Client: The target is a terminase large subunit domain-containing protein from Gammaproteobacteria: QANFLQMEKKFRAFVAGFGSGKTWVGCSSLCNKAWEFPKVPLGYFAPTYPQIRDIFFPTIEEVAFDWGLKTKVYETNKEVDIYYGRQYRTTIICRSMV

The starting design is an 86-residue minibinder: SILIIDIYLSDGRILRIRIDLDELKDPNFKVDVTLVDDDDDDDDDDDDDDDDVKVLKVDRLDDDTDIIFVEFELGGKLMAVVLDLQ

Predicted complex (target, then binder):
Amino acid sequence: QANFLQMEKKFRAFVAGFGSGKTWVGCSSLCNKAWEFPKVPLGYFAPTYPQIRDIFFPTIEEVAFDWGLKTKVYETNKEVDIYYGRQYRTTIICRSMV
Amino acid sequence: SILIIDIYLSDGRILRIRIDLDELKDPNFKVDVTLVDDDDDDDDDDDDDDDDVKVLKVDRLDDDTDIIFVEFELGGKLMAVVLDLQ
């Protein structure tokens, strides 16, 4: 538990220059659920698609990597598949609110 | 200000997530998750279809309340969404 909290603090400092720390926290919550339950449907909703494309996709890839997960981003379908090794965990469906 | 997000399900129903943006910092902040049908005759009563949708957890993930985590069940299946309001 202490190692988990220290890892999150270190990770937040690293990401602060990449995007807002707020996106990082959202991505961490999604990755936590992807670890907790296989095949749990997840969603990410943001005001615009450029925000998803330019901020969320790079952020979720980086956060997932730090959690030991792999991502596969499907920009046309606006989805991110999450894997542990070769094991499929879940898919994040992304939609703009506008 | 009320934010409504409608998710169109494959069975023709709409999963509606309703957020009162003026209440985001209220300790009693709630997110309404309901199932609606566009052609329903009377879906305005206070009785949601509780058997189909159950909100389990609503977290404000940041101090500015721009990132909301909602965990719920739809027909007994666990689901979760992140709402990025930045």
């Amino acid at each position: 538990q202490a190692n988990f909290l220290q890892m999150e603090k270190k990770f937040r400092a690293f990401v602060a220059g990449f995007g807002s720390g707020k996106t990082w926290v959202g991505c961490s919550s999604l990755c936590n659920k992807a670890w907790e339950f296989p095949k749990v449907p997840l969603g990410y909703f943001a005001p615009t698609y450029p925000q998803i494309r330019d901020i969320f996709f790079p952020t979720i890839e980086e956060v997932a990597f730090d959690w030991g997960l792999k991502t596969k981003v499907y920009e046309t379908n606006k989805e991110v598949d999450i894997y542990y090794g070769r094991q499929y965990r879940t898919t994040i469906i992304c939609r703009s609110m506008v | 200000s009320i934010l409504i997000i409608d998710i169109y399900l494959s069975d023709g129903r709409i999963l509606r997530i309703r957020i009162d943006l003026d209440e985001l910092k209220d300790p009693n902040f709630k997110v309404d998750v309901t199932l609606v049908d566009d052609d329903d005759d009377d879906d305005d009563d206070d009785d949601d279809d509780d058997d189909d949708v159950k909100v389990l957890k609503v977290d404000r993930l940041d101090d500015d309340t721009d990132i909301i985590f909602v965990e719920f069940e739809l027909g007994g299946k666990l689901m979760a969404v992140v709402l990025d309001l930045q």

Where do they meet?

Consultant: Every structure and outcome here is a prediction, with no measured binding behind it. The binder's sixth strand pairs with the target's backbone at Pro41, Gly43 and Phe45. On one side, the binder's first strand meets target Phe45 and Met97. On the other, its fifth strand and the acidic loop before it face a helical stretch carrying target Lys22, Val25, Ser29 and Lys33.

Client: Each step edits the best binder so far, the current lead. Would Q86N bind less well than the starting design?

Consultant: Yes, it is predicted to bind less well. The binder's terminal Gln86 hydrogen-bonds to target Ser20 and Thr23 and rests against Lys22. Asparagine is one carbon shorter and may not reach, though the variant's placement is too uncertain to tell. Gln86 stays.

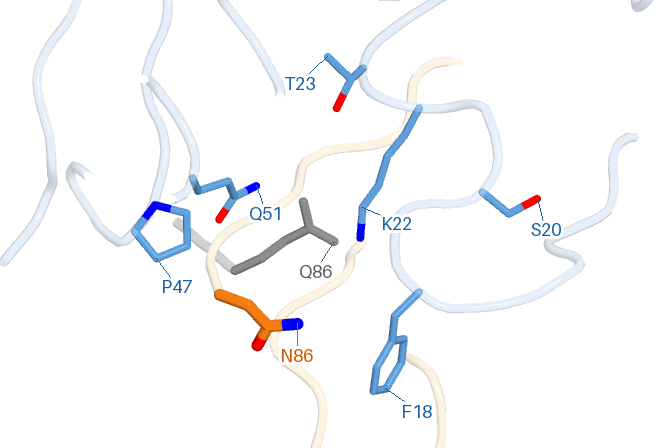
Q86N near target Ser20, Lys22 and Thr23, with the old side chain gray, the new one orange and target residues blue. Only one of the repeated predictions is pictured each time, with dashes for its possible hydrogen bonds; the text follows the consensus of the predictions, so the two can differ.

Client: Does I5M+F69M sacrifice binding strength?

Consultant: No, predicted strength improves greatly, making this the current lead. In the binder's first strand, Met5 keeps isoleucine's contact with target Phe45 and also reaches Met97. In the fifth, Met69 keeps phenylalanine's contact with target Ser29 but not Lys33. Flexible methionine may fit these surfaces better, though neither edit can be credited alone.

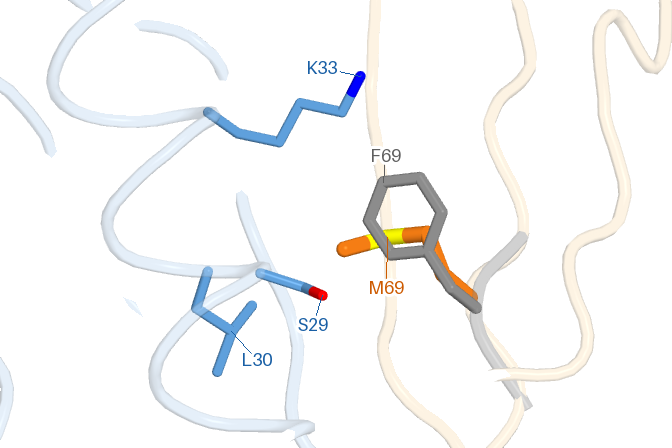
F69M beside target Ser29, Leu30 and Lys33.

Client: Does L61N+L78Y+V81S+L83M reduce affinity?

Consultant: Yes, computed affinity falls sharply, and the set is dropped. In the binder's loop, Asn61 loses leucine's contact with target Val25, and neighboring Asp62 loses its salt bridge to target Lys22. The three sixth-strand positions keep their partners, with Tyr78 adding a hydrogen bond to target Lys33, so the loop is the likelier source of trouble.

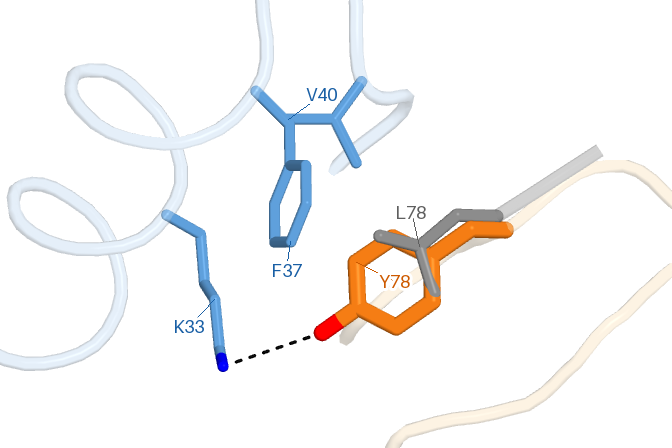
L78Y beside target Lys33, Phe37 and Val40.

Client: Could M79I boost binding?

Consultant: No, binding is expected to stay level. Either side chain at this sixth-strand position lies against target Pro41, which seems to accept both hydrophobic shapes. The current lead keeps Met79.

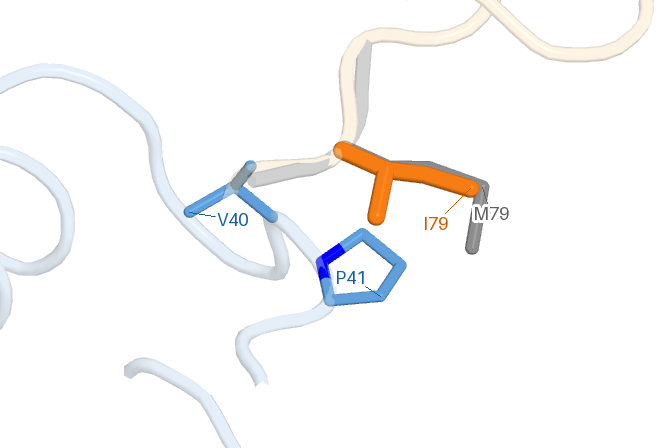
M79I beside target Val40 and Pro41.

Client: Is binding lost with L61N alone?

Consultant: Yes, predicted binding declines steeply, so Leu61 stays. This binder leucine touches target Val25, a nonpolar surface that presumably suits a polar amide poorly. The variant has no reliable pose to inspect, but this edit could be enough to explain the earlier four-edit loss.

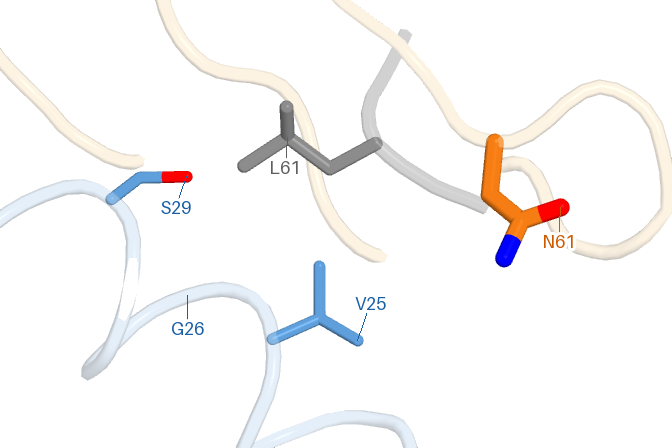
L61N near target Val25, Gly26 and Ser29.

Client: Would A80K+L83E bind less well than the current lead?

Consultant: Yes, far less well in the prediction, and both edits are discarded. Binder Ala80 makes backbone hydrogen bonds with target Pro41 and Gly43, while binder Leu83 covers target Phe45. The variant cannot be placed with confidence. Burying charges along the pairing strand is probably costly, though either edit could be responsible.

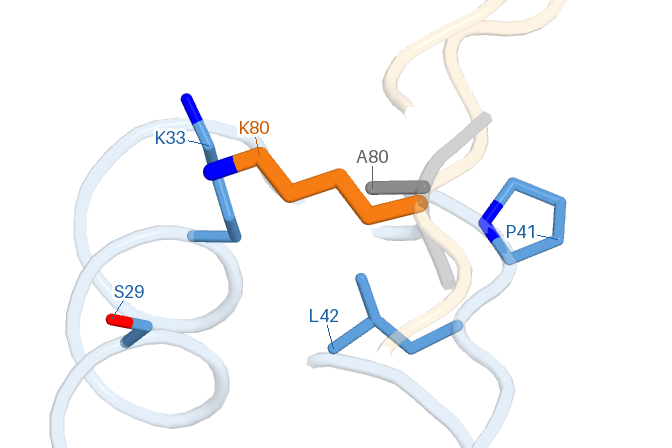
A80K laid onto the earlier design's pose, near target Ser29, Lys33, Pro41 and Leu42.

Client: Does L78V sacrifice binding strength?

Consultant: Yes, modelled strength drops, so the edit is left out. Leu78, early in the binder's sixth strand, nestles against target Phe37 and Val40. Valine only grazes target Val40 and Pro41, apparently too short to cover that hydrophobic patch.

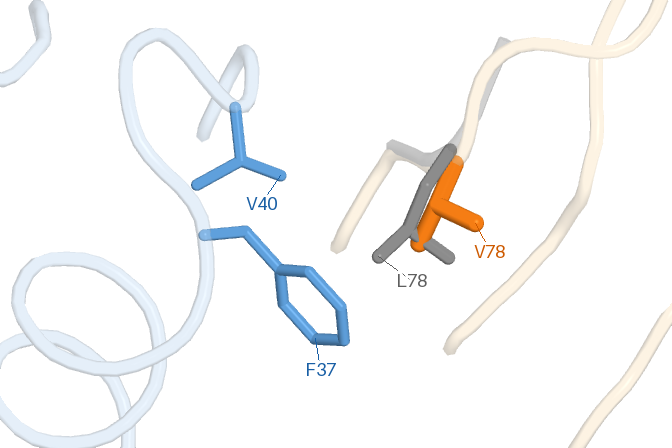
L78V beside target Phe37 and Val40.

Client: Does L78P reduce affinity?

Consultant: Yes, predicted affinity decreases, and the current lead stands. Like valine, proline gives up target Phe37 and merely brushes Val40 and Pro41. Both results suggest a cost to leaving this patch uncovered.

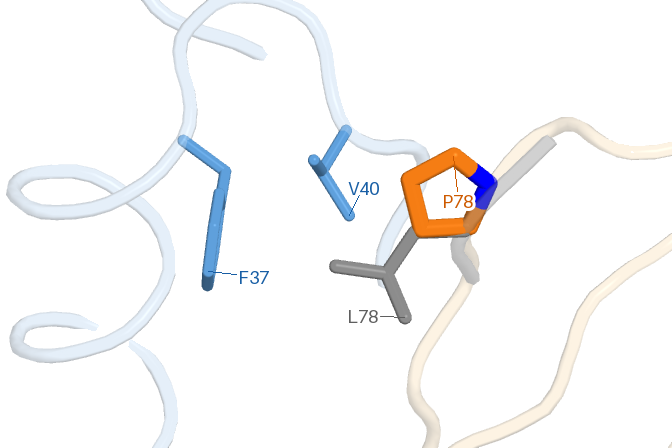
L78P beside target Phe37 and Val40.

Client: Could I7M boost binding?

Consultant: Yes, it is expected to, and it joins the current lead. In the binder's first strand, Met7 retains isoleucine's contact with target Phe45 and extends to Ile93. Binder Ile17 also comes against target Phe45. The longer, unbranched side chain plausibly covers more of the target's hydrophobic sheet.

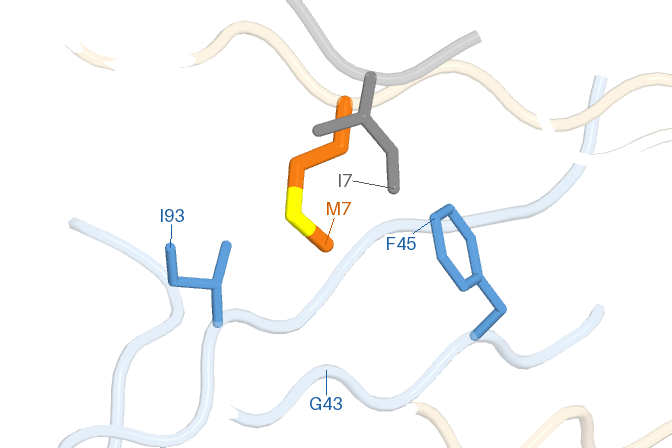
I7M beside target Gly43, Phe45 and Ile93.

Client: Is binding lost with D6E+D62N?

Consultant: Yes, computed binding declines, and neither edit is kept. Binder position 6 hardly reaches target Phe45 and Arg95 with either acid. In the loop, neutral Asn62 forfeits aspartate's salt bridge to target Lys22, and binder Gln86 also loses its hydrogen bond to target Thr23. The missing charge is the likelier cause, though it is not isolated.

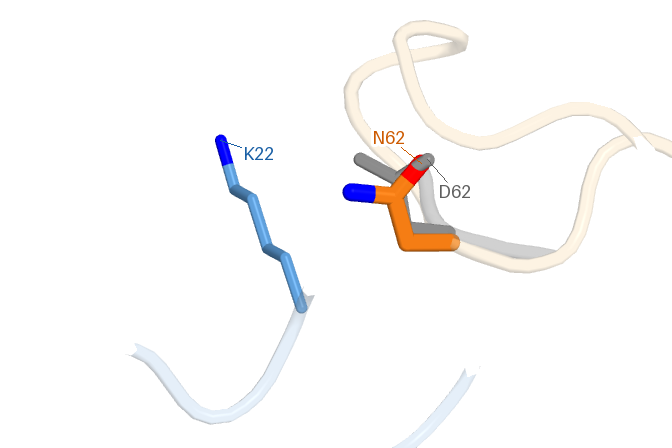
D62N beside target Lys22.

Client: Would L3Q bind less well than the current lead?

Consultant: No, it is predicted to bind better, and it is carried forward. Leucine and glutamine at this first-strand position both lie against target Met97, so the contacts do not explain the gain.

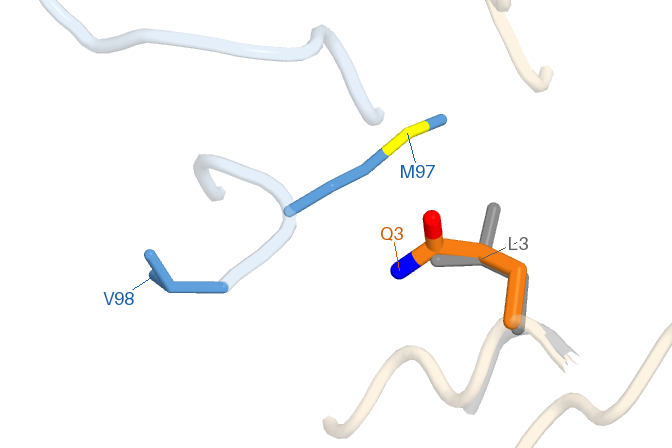
L3Q beside target Met97 and Val98.

Client: Does A80W+V82L sacrifice binding strength?

Consultant: Yes, predicted strength falls, so the pair is dropped. Binder Trp80 gains contact with target Lys33, Phe37, Val40 and Leu42, and binder Leu82 adds target Gly26. However, position 80 loses its backbone hydrogen bond to target Pro41, binder Glu71 its salt bridge to target Lys33, and binder Leu78 its contact with target Phe37. The added bulk may crowd out existing interactions.

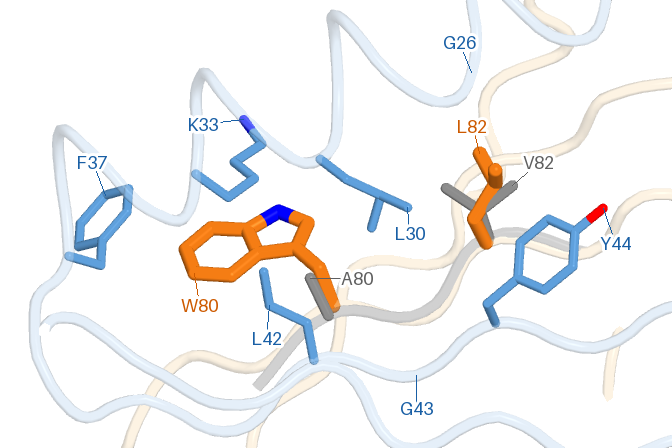
A80W+V82L among target Gly26, Leu30, Lys33, Phe37, Leu42 and Tyr44.

Client: Does D6N reduce affinity?

Consultant: No, modelled affinity seems steady. Both residues only skim target Phe45 and Arg95, so the charge at this first-strand position appears to matter little. The binder keeps Asp6.

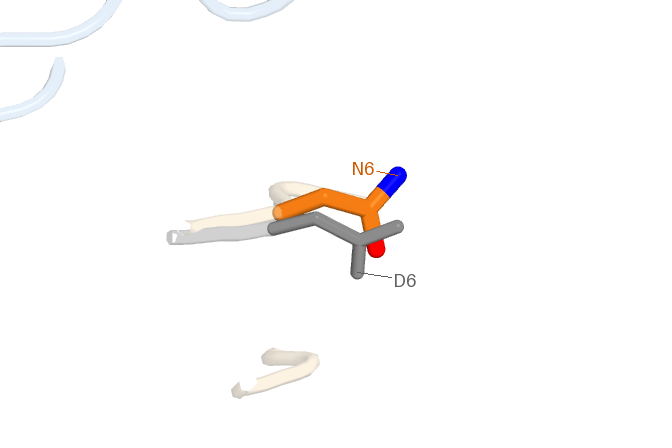
D6N, with no target residue close enough to be drawn.

Client: Could I67R boost binding?

Consultant: No, it is expected to weaken binding greatly, so Ile67 stays. Arginine in the binder's fifth strand still touches target Lys22, as isoleucine does, but puts one positive charge beside another. Binder Asp62 loses its salt bridge to that lysine and binder Asp66 its packing, suggesting that arginine disturbs the acidic loop.

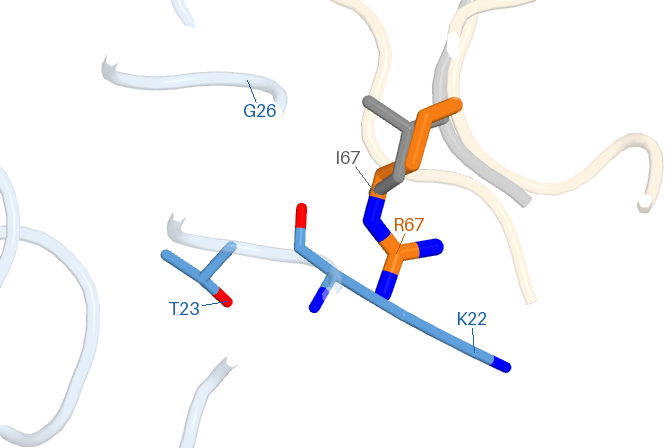
I67R beside target Lys22, Thr23 and Gly26.

Client: Is binding lost with Y8E+L78P+A80I+L85F?

Consultant: No, the prediction is a gain, and all four edits enter the current lead. Binder Ile80 reaches target Lys33, Phe37, Val40 and Leu42 while preserving alanine's backbone hydrogen bonds. Binder Pro78 keeps target Val40 but loses Phe37. In the binder's tail, Phe85 takes over leucine's contact with target Met97, and in its first strand Glu8 just brushes target Arg95, where tyrosine has no lasting contact. Binder Leu61 loosens from target Val25.

Ile80 may cover the patch that proline exposes, which would explain why L78P is tolerated here, but no edit can take sole credit.

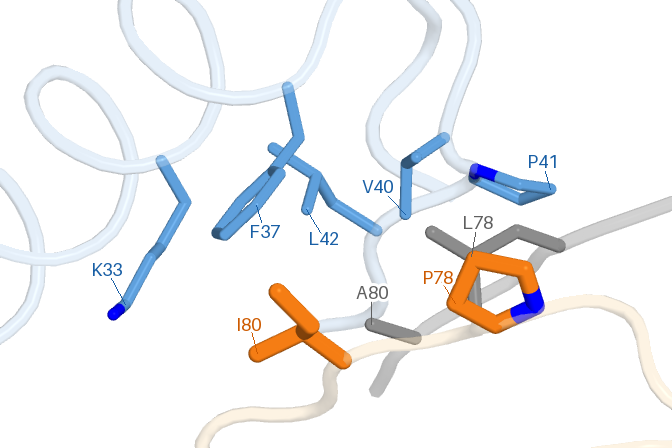
L78P+A80I beside target Lys33, Phe37, Val40, Pro41 and Leu42.

Client: Would E8L+L83I bind less well than the current lead?

Consultant: No, about as well by prediction, and the pair is not adopted. Binder position 8 stays at the fringe of target Arg95, charged or not, and binder Ile83 meets target Phe45 as leucine does. That ring loses binder Val81 as a partner and gains binder Ile17.

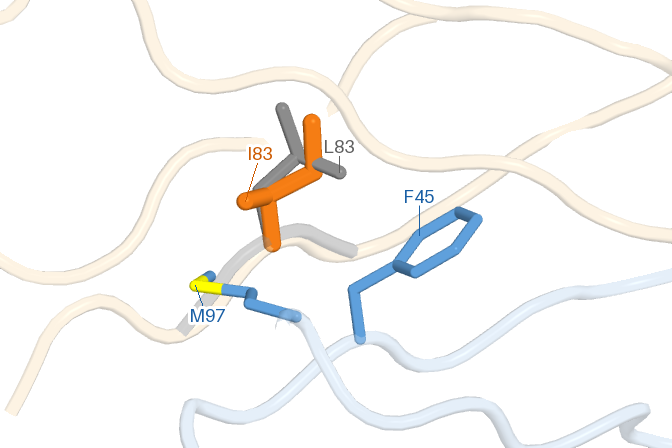
L83I beside target Phe45 and Met97.

Client: Does V81L sacrifice binding strength?

Consultant: Yes, computed strength drops, so Val81 stays. In the binder's pairing strand, valine touches target Gly43 and Phe45, whereas leucine keeps only Gly43, although binder Ile17 regains the ring. A compact side chain may fit this spot better.

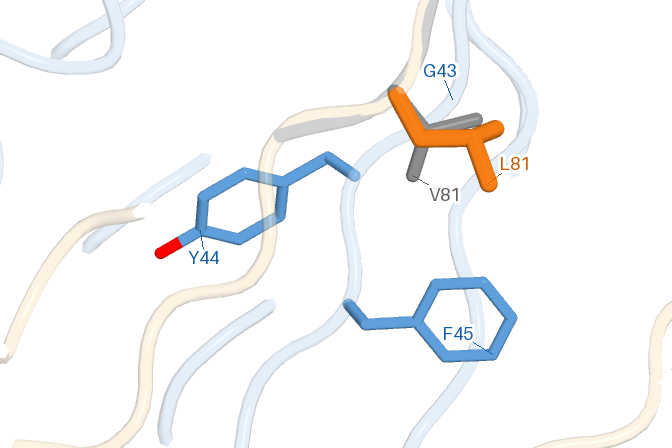
V81L beside target Gly43, Tyr44 and Phe45.

Client: Does L61F+D66K reduce affinity?

Consultant: Yes, predicted affinity decreases sharply, and both edits are dropped. Binder Phe61 sits more fully against target Val25 and Ser29 than leucine does, but binder Lys66 loses aspartate's salt bridge to target Lys22 and finds no stable partner. Reversing a charge in this loop probably outweighs the added packing, though the edits are not separated.

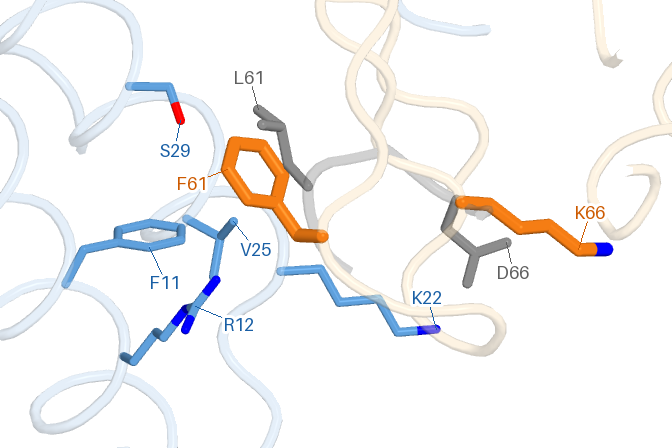
L61F+D66K near target Lys22, Val25 and Ser29.

Client: Which design comes out best overall?

Consultant: The one carrying L3Q+I5M+I7M+Y8E+F69M+L78P+A80I+L85F, which is predicted to bind far better than the start, with a confidently modelled interface: SIQIMDMELSDGRILRIRIDLDELKDPNFKVDVTLVDDDDDDDDDDDDDDDDVKVLKVDRLDDDTDIIMVEFELGGKPMIVVLDFQ

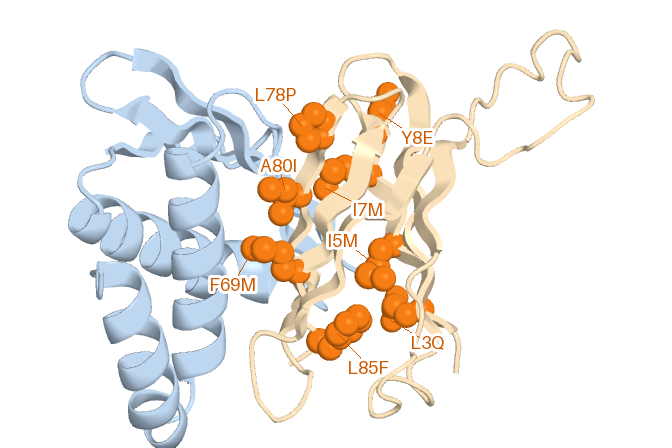
The final complex, with the target pale blue, the binder pale orange and side chains that differ from the start as orange spheres.

Client: What does this target want from a binder?

Consultant: The predictions favor a strand whose positions 80, 82 and 84 pair with the backbone of target Pro41, Gly43 and Phe45. Moderate hydrophobic side chains suit it: valine at 81 and 82, leucine or isoleucine at 83, and enough reach from 78 or 80 to cover target Phe37 and Val40. On the first strand, they favor glutamine at 3 and methionine at 7, and perhaps at 5, over target Phe45, Ile93 and Met97.

Around target Lys22, they favor binder aspartates at 62 and 66, uncharged Ile67 and Gln86, with a hydrophobic residue at 61. They argue against positive charges near that lysine and leucine at 81 and, less certainly because those edits come in pairs, against charges or great bulk in the middle of the pairing strand.